Antibody swaps at a butyrate kinase interface

The target was butyrate kinase from Mammaliicoccus sciuri, possibly just one domain of it, with this sequence: MNKVVCNIGSNNTEYVLYNGNEKIIDKKLEKRKNYKLDSNQIINEAVNIAYSNGIYSFEIDEIDLVITK

The site ran along a helical surface and into neighboring loops and strands, mixing amide, hydrophobic and charged side chains.

The binder was an antibody Fv, which began as: VH: QVQLVQSGAEVKETGESLNISCKVSGNSFDYHYISWVRQMPGNGLEWMGRISLGYSHTNYRPSFQGHVTISADKSTSTAYLQWRSLKASDTAMYYCARENFIEIERGKYGSILDIWGQGTMVTVSS VL: EIVMTQSPLTLPVTPGAPASISCRSSQSLLHSKGYNYLDWYLQKPGQSPQLLIYLASYRFSGVPDRFSGSGSGTDFTLKISRVEAEDVGVYYCMQSLPEFDFGQGTRLEIK

Predicted starting complex, target first:
Amino acid sequence: MNKVVCNIGSNNTEYVLYNGNEKIIDKKLEKRKNYKLDSNQIINEAVNIAYSNGIYSFEIDEIDLVITK
Amino acid sequence: QVQLVQSGAEVKETGESLNISCKVSGNSFDYHYISWVRQMPGNGLEWMGRISLGYSHTNYRPSFQGHVTISADKSTSTAYLQWRSLKASDTAMYYCARENFIEIERGKYGSILDIWGQGTMVTVSS
Amino acid sequence: EIVMTQSPLTLPVTPGAPASISCRSSQSLLHSKGYNYLDWYLQKPGQSPQLLIYLASYRFSGVPDRFSGSGSGTDFTLKISRVEAEDVGVYYCMQSLPEFDFGQGTRLEIK
């Protein structure tokens, strides 16, 4: 039911929180220089964004990492 | 290489205010929650609450809500635990710990307290 | 709040012997996807707690394989196959649902 899509771009990562088909929030965070893709770091950011919107980690059904461009 | 460094021991009297800190080294901690854990003398561990360093979003154990304030300063990567008016029962060791979210398999996630500060002893006399 | 009850509270062990610590929760810690929100921590004398086992059975990085966790639902066990002097301290189970709850602790002592 709850899903976070992490769209990983060249300059930023966009986190989109869904409940079913409904977008709850989206948020873009800029990547730091010399950033190496670290799936754990991105997953923790997704959980933080979900928590800030009242959705706890055990309520998250899926976290999708999608590389764009 | 990631460390949580806490402020030094405190000796206080009932009714005084107090602010203790937990400084996080490393770039990745903007992505994690920091939990505070109390250990009263001769007793076990008690989770007090958590804060996101990046968003200052907090979650308290109900018994601590209103008694303490958990806050953060993103620019210094520091979490704080604050009392407006200390009680003798606040005498305890206080730990901060990094809450790390891990994926074991797709759709299987867990939160662990994987890195702990050294502790801050708070002594409150009346 | 989930009540976490450990047994025994004090565990004297001869070096090299096995040890077993029980933890029981007042509510099931089992997720619908089949994993359990139960972790084990060790606090050595004068030190901060350190993680040993997470999600009931997974050893944290650097933890010796003589430590193992098992159980499901409401009943969990931490086992040490051969106790060493460095294993002395207090062992805590913790439920890791949204508000963490620790057990009261089990003090492991060398006899």

All structures and binding outcomes here were computed, and none was measured. Numbering runs sequentially along each chain. Antibody residues are labelled heavy or light, and unlabelled residues belong to the target.

The first trial was heavy F101V, and predicted binding improved. In the third heavy loop, phenylalanine had rested against Ile43, Val47 and Ser57. Valine settled against Asn44 and Val47, keeping the backbone hydrogen bond to Asn44 but losing that to Asn40. Heavy Tyr109 now reached Ile43 and Ile60, so the smaller side chain may have let the loop fit better. This became the working design.

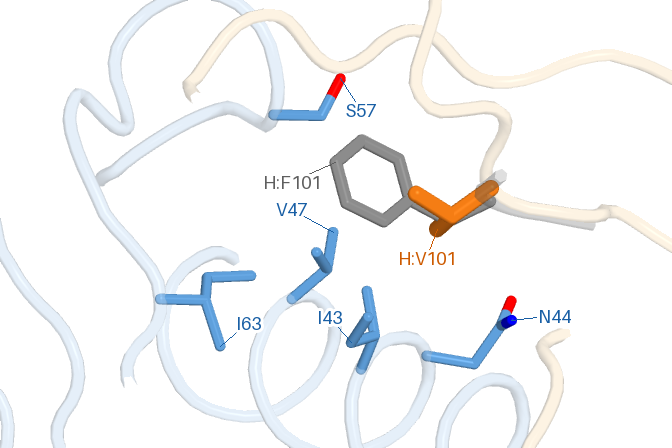
Heavy F101V near Ile43, Asn44 and Val47, with the old side chain gray, the new one orange and target residues blue. In every panel, a dashed line is a polar contact in that particular model; the text goes by what most predictions agree on, which may be fewer bonds.

Next came heavy R50W, G54L and Y109M, and the predicted consequence was weakened binding. Tryptophan still touched Tyr51 but lacked arginine's hydrogen bond to it, and leucine only grazed Leu29. Methionine kept tyrosine's contacts with Ile60 and Ile63 while losing Ile43 and Ser57. Either loss could have mattered.

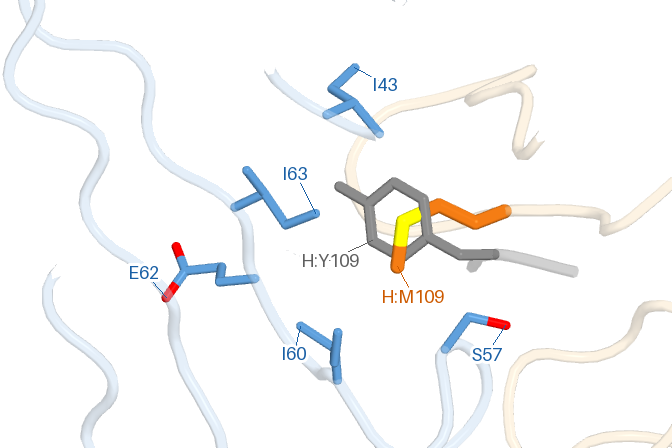
Heavy Y109M near Ile43, Ser57, Ile60 and Ile63.

For heavy Y55G, G107K and S111K, the computation gave weaker binding. Glycine removed a ring in the second heavy loop that had lain against Lys27, Ile49 and Ser52. Heavy Lys107 only brushed Asp61, while heavy Lys111 gained a hydrogen bond to Asn48, apparently too little compensation.

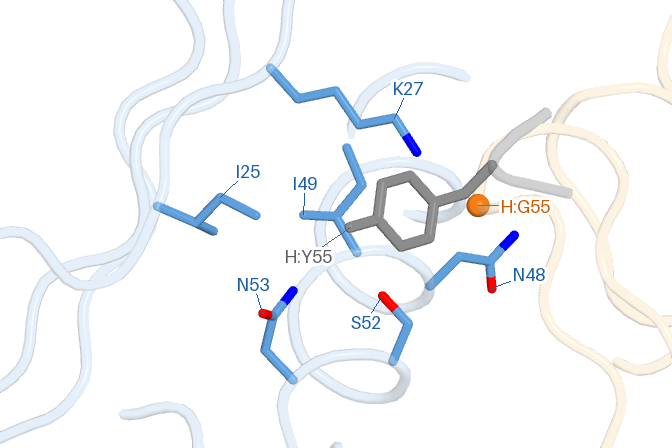
Heavy Y55G near Lys27, Ile49 and Ser52.

Binding with light L97I was predicted to worsen. Both side chains met Phe58 from the third light loop. Hydrogen bonds came and went elsewhere, with heavy His32 losing its bond to Asn44, but the contacts offered no clear explanation.

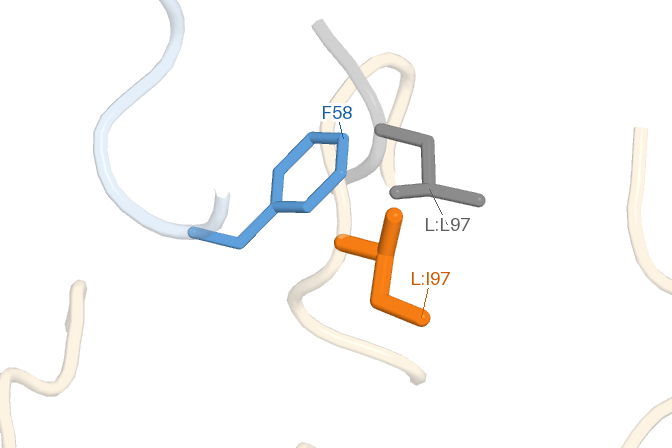
Light L97I beside Phe58.

The modelled consequence of heavy N100H was weakened binding. Asparagine had hydrogen-bonded to Asn44 on the target helix, whereas histidine hardly reached it. A bulkier ring probably could not reproduce the geometry of that amide pairing.

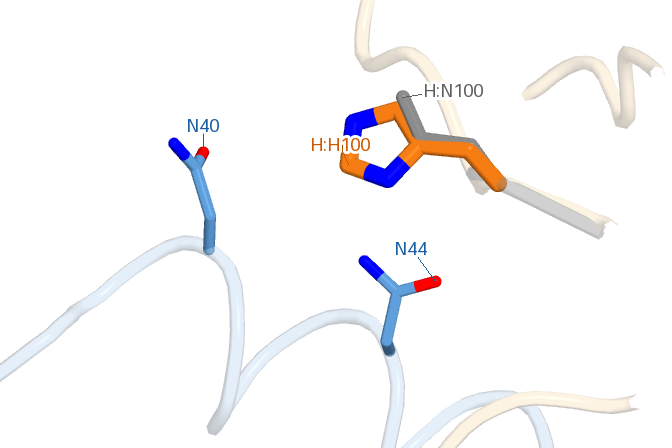
Heavy N100H beside Asn40 and Asn44.

For heavy Y31T and Y33F with light L97I, the computation gave tighter binding. In the first heavy loop, threonine kept the contacts with Gln41, Glu45 and Asn48 and added Leu37. Phenylalanine covered Asn48 and Tyr51 without needing a hydroxyl, and isoleucine stayed on Phe58. Heavy Asn100 gained a hydrogen bond to Asn40, although heavy Arg50 and heavy Asn59 lost theirs to Tyr51. Since light L97I alone had hurt, the heavy swaps were the likelier cause, but neither was isolated. All three entered the working design.

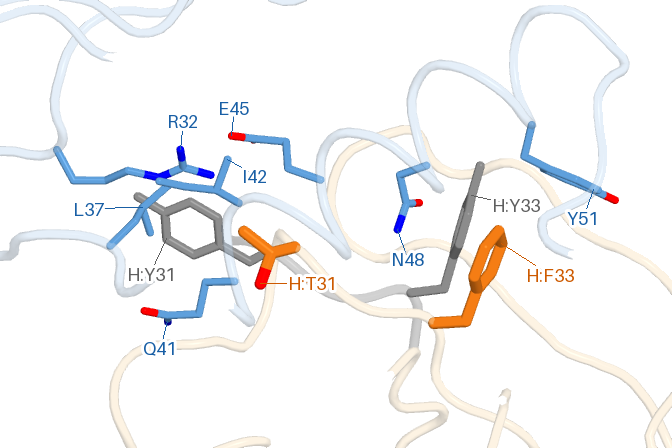
Heavy Y31T and Y33F near Leu37, Gln41, Glu45, Asn48 and Tyr51.

Predicted binding with heavy Y55F, heavy V101L and light P98I worsened sharply. The old side chains had touched, respectively, Asn48, Val47, and the aromatic pair Tyr56 and Phe58. The variant could not be placed reliably on the target, so its contacts were unknown and no single swap could be blamed.

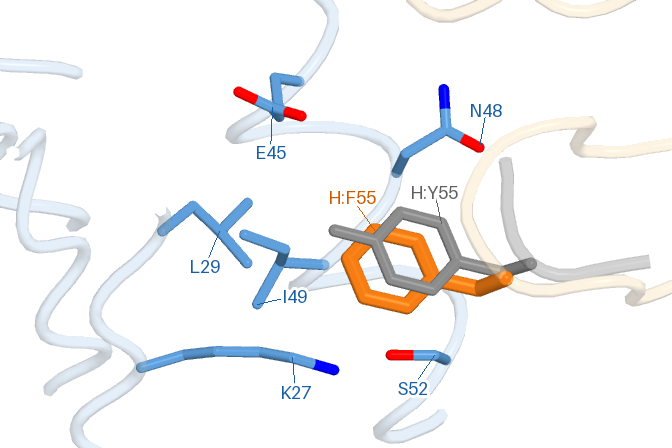
Heavy Y55F, laid onto the earlier design's pose, near Glu45, Asn48 and Ile49.

Heavy H32E, Y55W and I102Q followed, and the expected consequence was greatly weakened binding. Histidine had touched Gln41 and hydrogen-bonded to Asn44, tyrosine had met Asn48, and isoleucine had skimmed Asn40. No dependable pose emerged, leaving the added charge and bulk as suspects only.

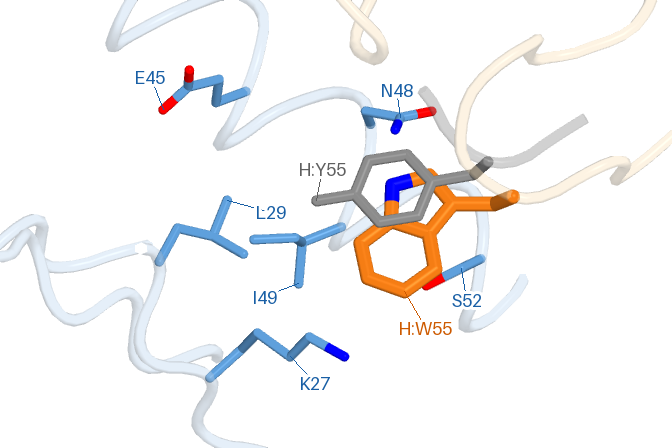
Heavy Y55W near Lys27, Glu45 and Asn48.

For heavy N27E, R106Y and Y109M, computed binding was weaker. Glutamate lost asparagine's backbone hydrogen bonds to Tyr35 and Gln41, and removing arginine ended the salt bridges to Glu62 and Asp64. Methionine lay against Ile60 and Ile63 but had no hydroxyl to bond with the Ile63 backbone. This trial could not separate those losses.

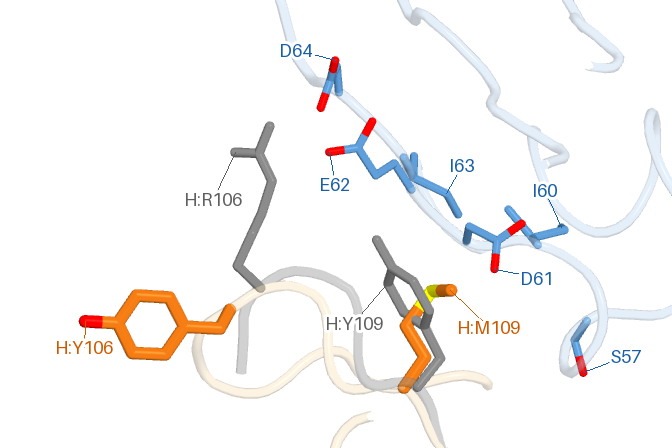
Heavy Y109M and R106Y near Ile60, Glu62, Ile63 and Asp64.

Binding with light F100Y was predicted to hold. Neither ring made lasting contact with the target, so the hydroxyl seemingly had nothing to add. The swap was not kept.

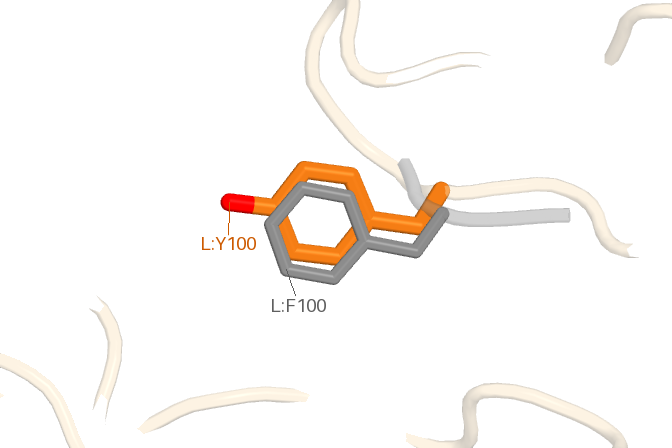
Light F100Y, with no target residue close enough to draw.

The predicted consequence of heavy Y55D was weakened binding. Aspartate made a hydrogen bond to Ser52 but gave up the packing against Asn48, and heavy His57 lost contact with Ser52. A short, charged group was probably a poor substitute for a broad ring against this helix.

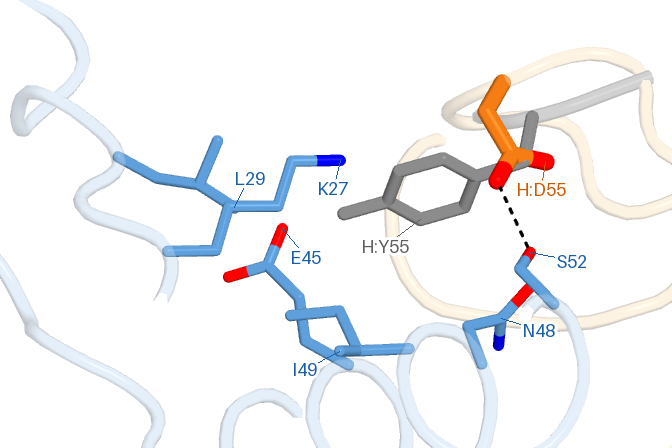
Heavy Y55D near Glu45, Asn48 and Ser52.

For heavy G110A and S111D with light Y37L, computed binding was tighter. Aspartate, a good hydrogen-bond acceptor, bonded to Ser57, which serine had only grazed. Leucine preserved the hydrophobic contact with Phe58, while its neighbors in the first light loop, light His31 and light Lys33, gained packing against Phe58 and Asp61 respectively. Alanine, like glycine, had no stable target contact, though it may have stiffened its loop. The credit belonged to the group, and all three joined the working design.

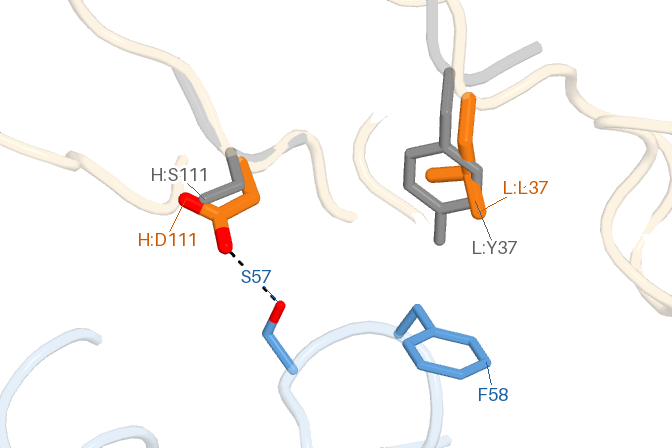
Light Y37L and heavy S111D beside Ser57 and Phe58.

Modelled binding with heavy D30T, E99R and Y109S worsened greatly. Threonine reduced a salt bridge with Arg32 to a hydrogen bond, though its backbone also bonded to Asn48. The new arginine only skimmed the target. Serine lost tyrosine's contacts with Glu62 and Ile63, presumably because it was too short.

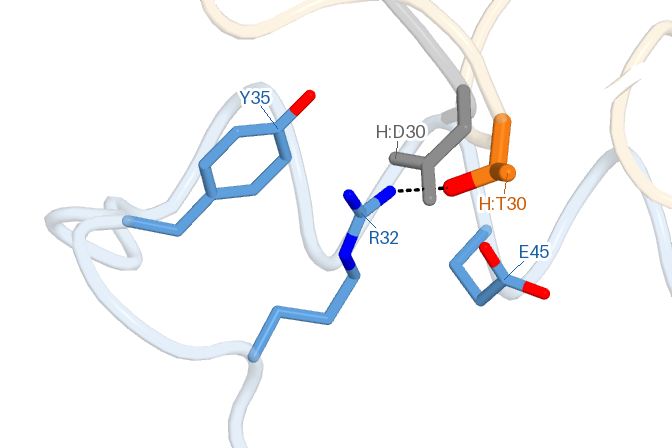
Heavy D30T near Arg32, Tyr35 and Glu45.

With heavy Y55R, N100R and R106T, the predicted consequence was much weakened binding. Heavy Arg55 traded a hydrogen bond to Glu45 for new contacts, including a salt bridge to Asp26, but sat near the similarly charged Lys28. Heavy Arg100 lost the hydrogen bonds to Asn40 and Asn44, echoing the earlier histidine swap, and heavy Thr106 lost the salt bridges. Repulsion and broken amide pairing may both have contributed.

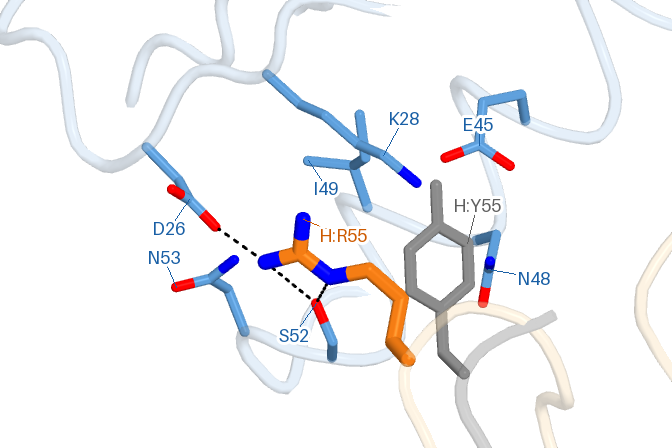
Heavy Y55R near Asp26, Lys28, Glu45 and Asn48.

For heavy F33Y, H57Y and V101G, the computation gave far weaker binding. The old rings had flanked Tyr51, and valine had touched Ile43 and Val47 while its backbone bonded to Asn40 and Asn44. Glycine might have emptied that space and loosened the loop, but without a trustworthy pose this remained a guess.

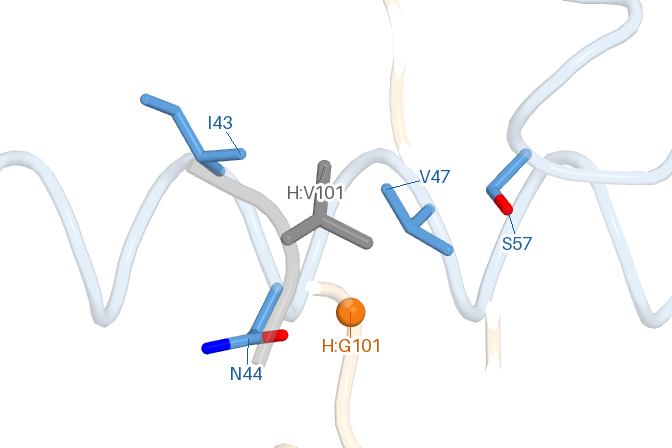
Heavy V101G near Ile43, Asn44 and Val47.

Predicted binding with heavy R106P held. Proline lost the salt bridges to Glu62 and Asp64, while heavy Tyr55 gained contact with Ile49. Salt bridges can contribute little when water competes for the charges, and this result suggested that the earlier setbacks involving heavy Arg106 owed more to the accompanying swaps. The working design kept arginine.

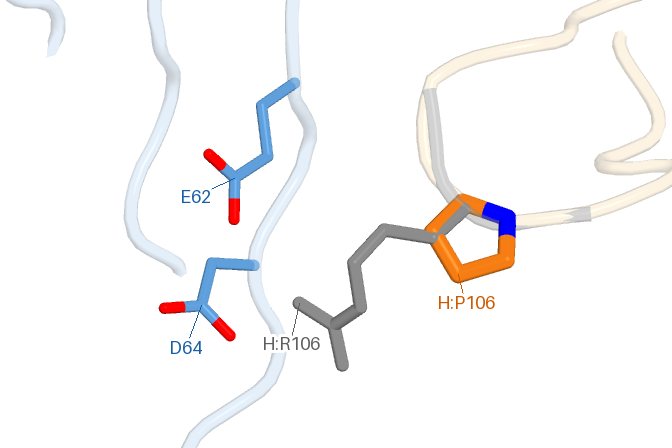
Heavy R106P beside Glu62 and Asp64.

The expected consequence of heavy R50S was preserved binding. By then arginine only brushed Tyr56, and serine made no lasting contact, so there was apparently little to lose. The swap was not carried forward.

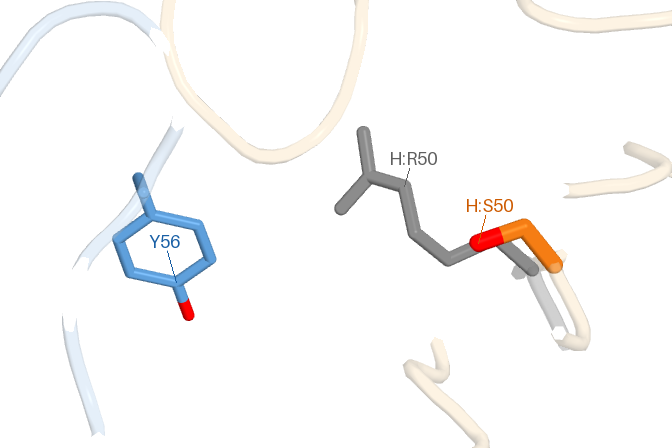
Heavy R50S beside Tyr56.

The best design overall therefore carried heavy Y31T, Y33F, F101V, G110A and S111D with light Y37L and L97I. It was predicted to bind far better than the start, with a confidently modelled interface. Its sequence was: VH: QVQLVQSGAEVKETGESLNISCKVSGNSFDTHFISWVRQMPGNGLEWMGRISLGYSHTNYRPSFQGHVTISADKSTSTAYLQWRSLKASDTAMYYCARENVIEIERGKYADILDIWGQGTMVTVSS VL: EIVMTQSPLTLPVTPGAPASISCRSSQSLLHSKGYNLLDWYLQKPGQSPQLLIYLASYRFSGVPDRFSGSGSGTDFTLKISRVEAEDVGVYYCMQSIPEFDFGQGTRLEIK

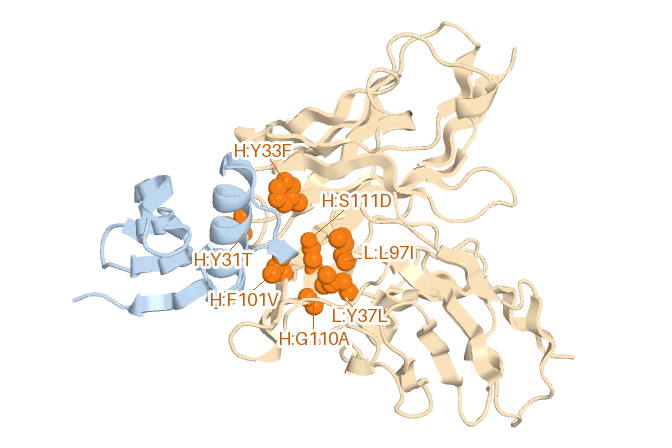
The whole final complex, target pale blue and binder pale orange, with side chains that differ from the start as orange spheres.

So what did this target want? Against the helix, the predictions favored a small amide at heavy 100 for Asn40 and Asn44, a compact valine at heavy 101 for Ile43 and Val47, and tyrosine at heavy 55 over Asn48. Each preference had a single swap behind it.

On the less direct evidence of grouped swaps, they favored threonine at heavy 31, phenylalanine at heavy 33, tyrosine at heavy 109 to reach Ile63, and aspartates at heavy 30 and 111 for Arg32 and Ser57. Around Phe58, they favored nonpolar side chains at light 37, 97 and 98.

The arginines at heavy 50 and 106 each appeared dispensable in the best design. The predictions argued against enlarging heavy Asn100 or replacing heavy Tyr55 and, more tentatively, against removing the side chain at heavy 101 or the ring at heavy 109. A new hydrogen bond or salt bridge was no guarantee of better predicted binding when it came at the expense of the fit against the helix.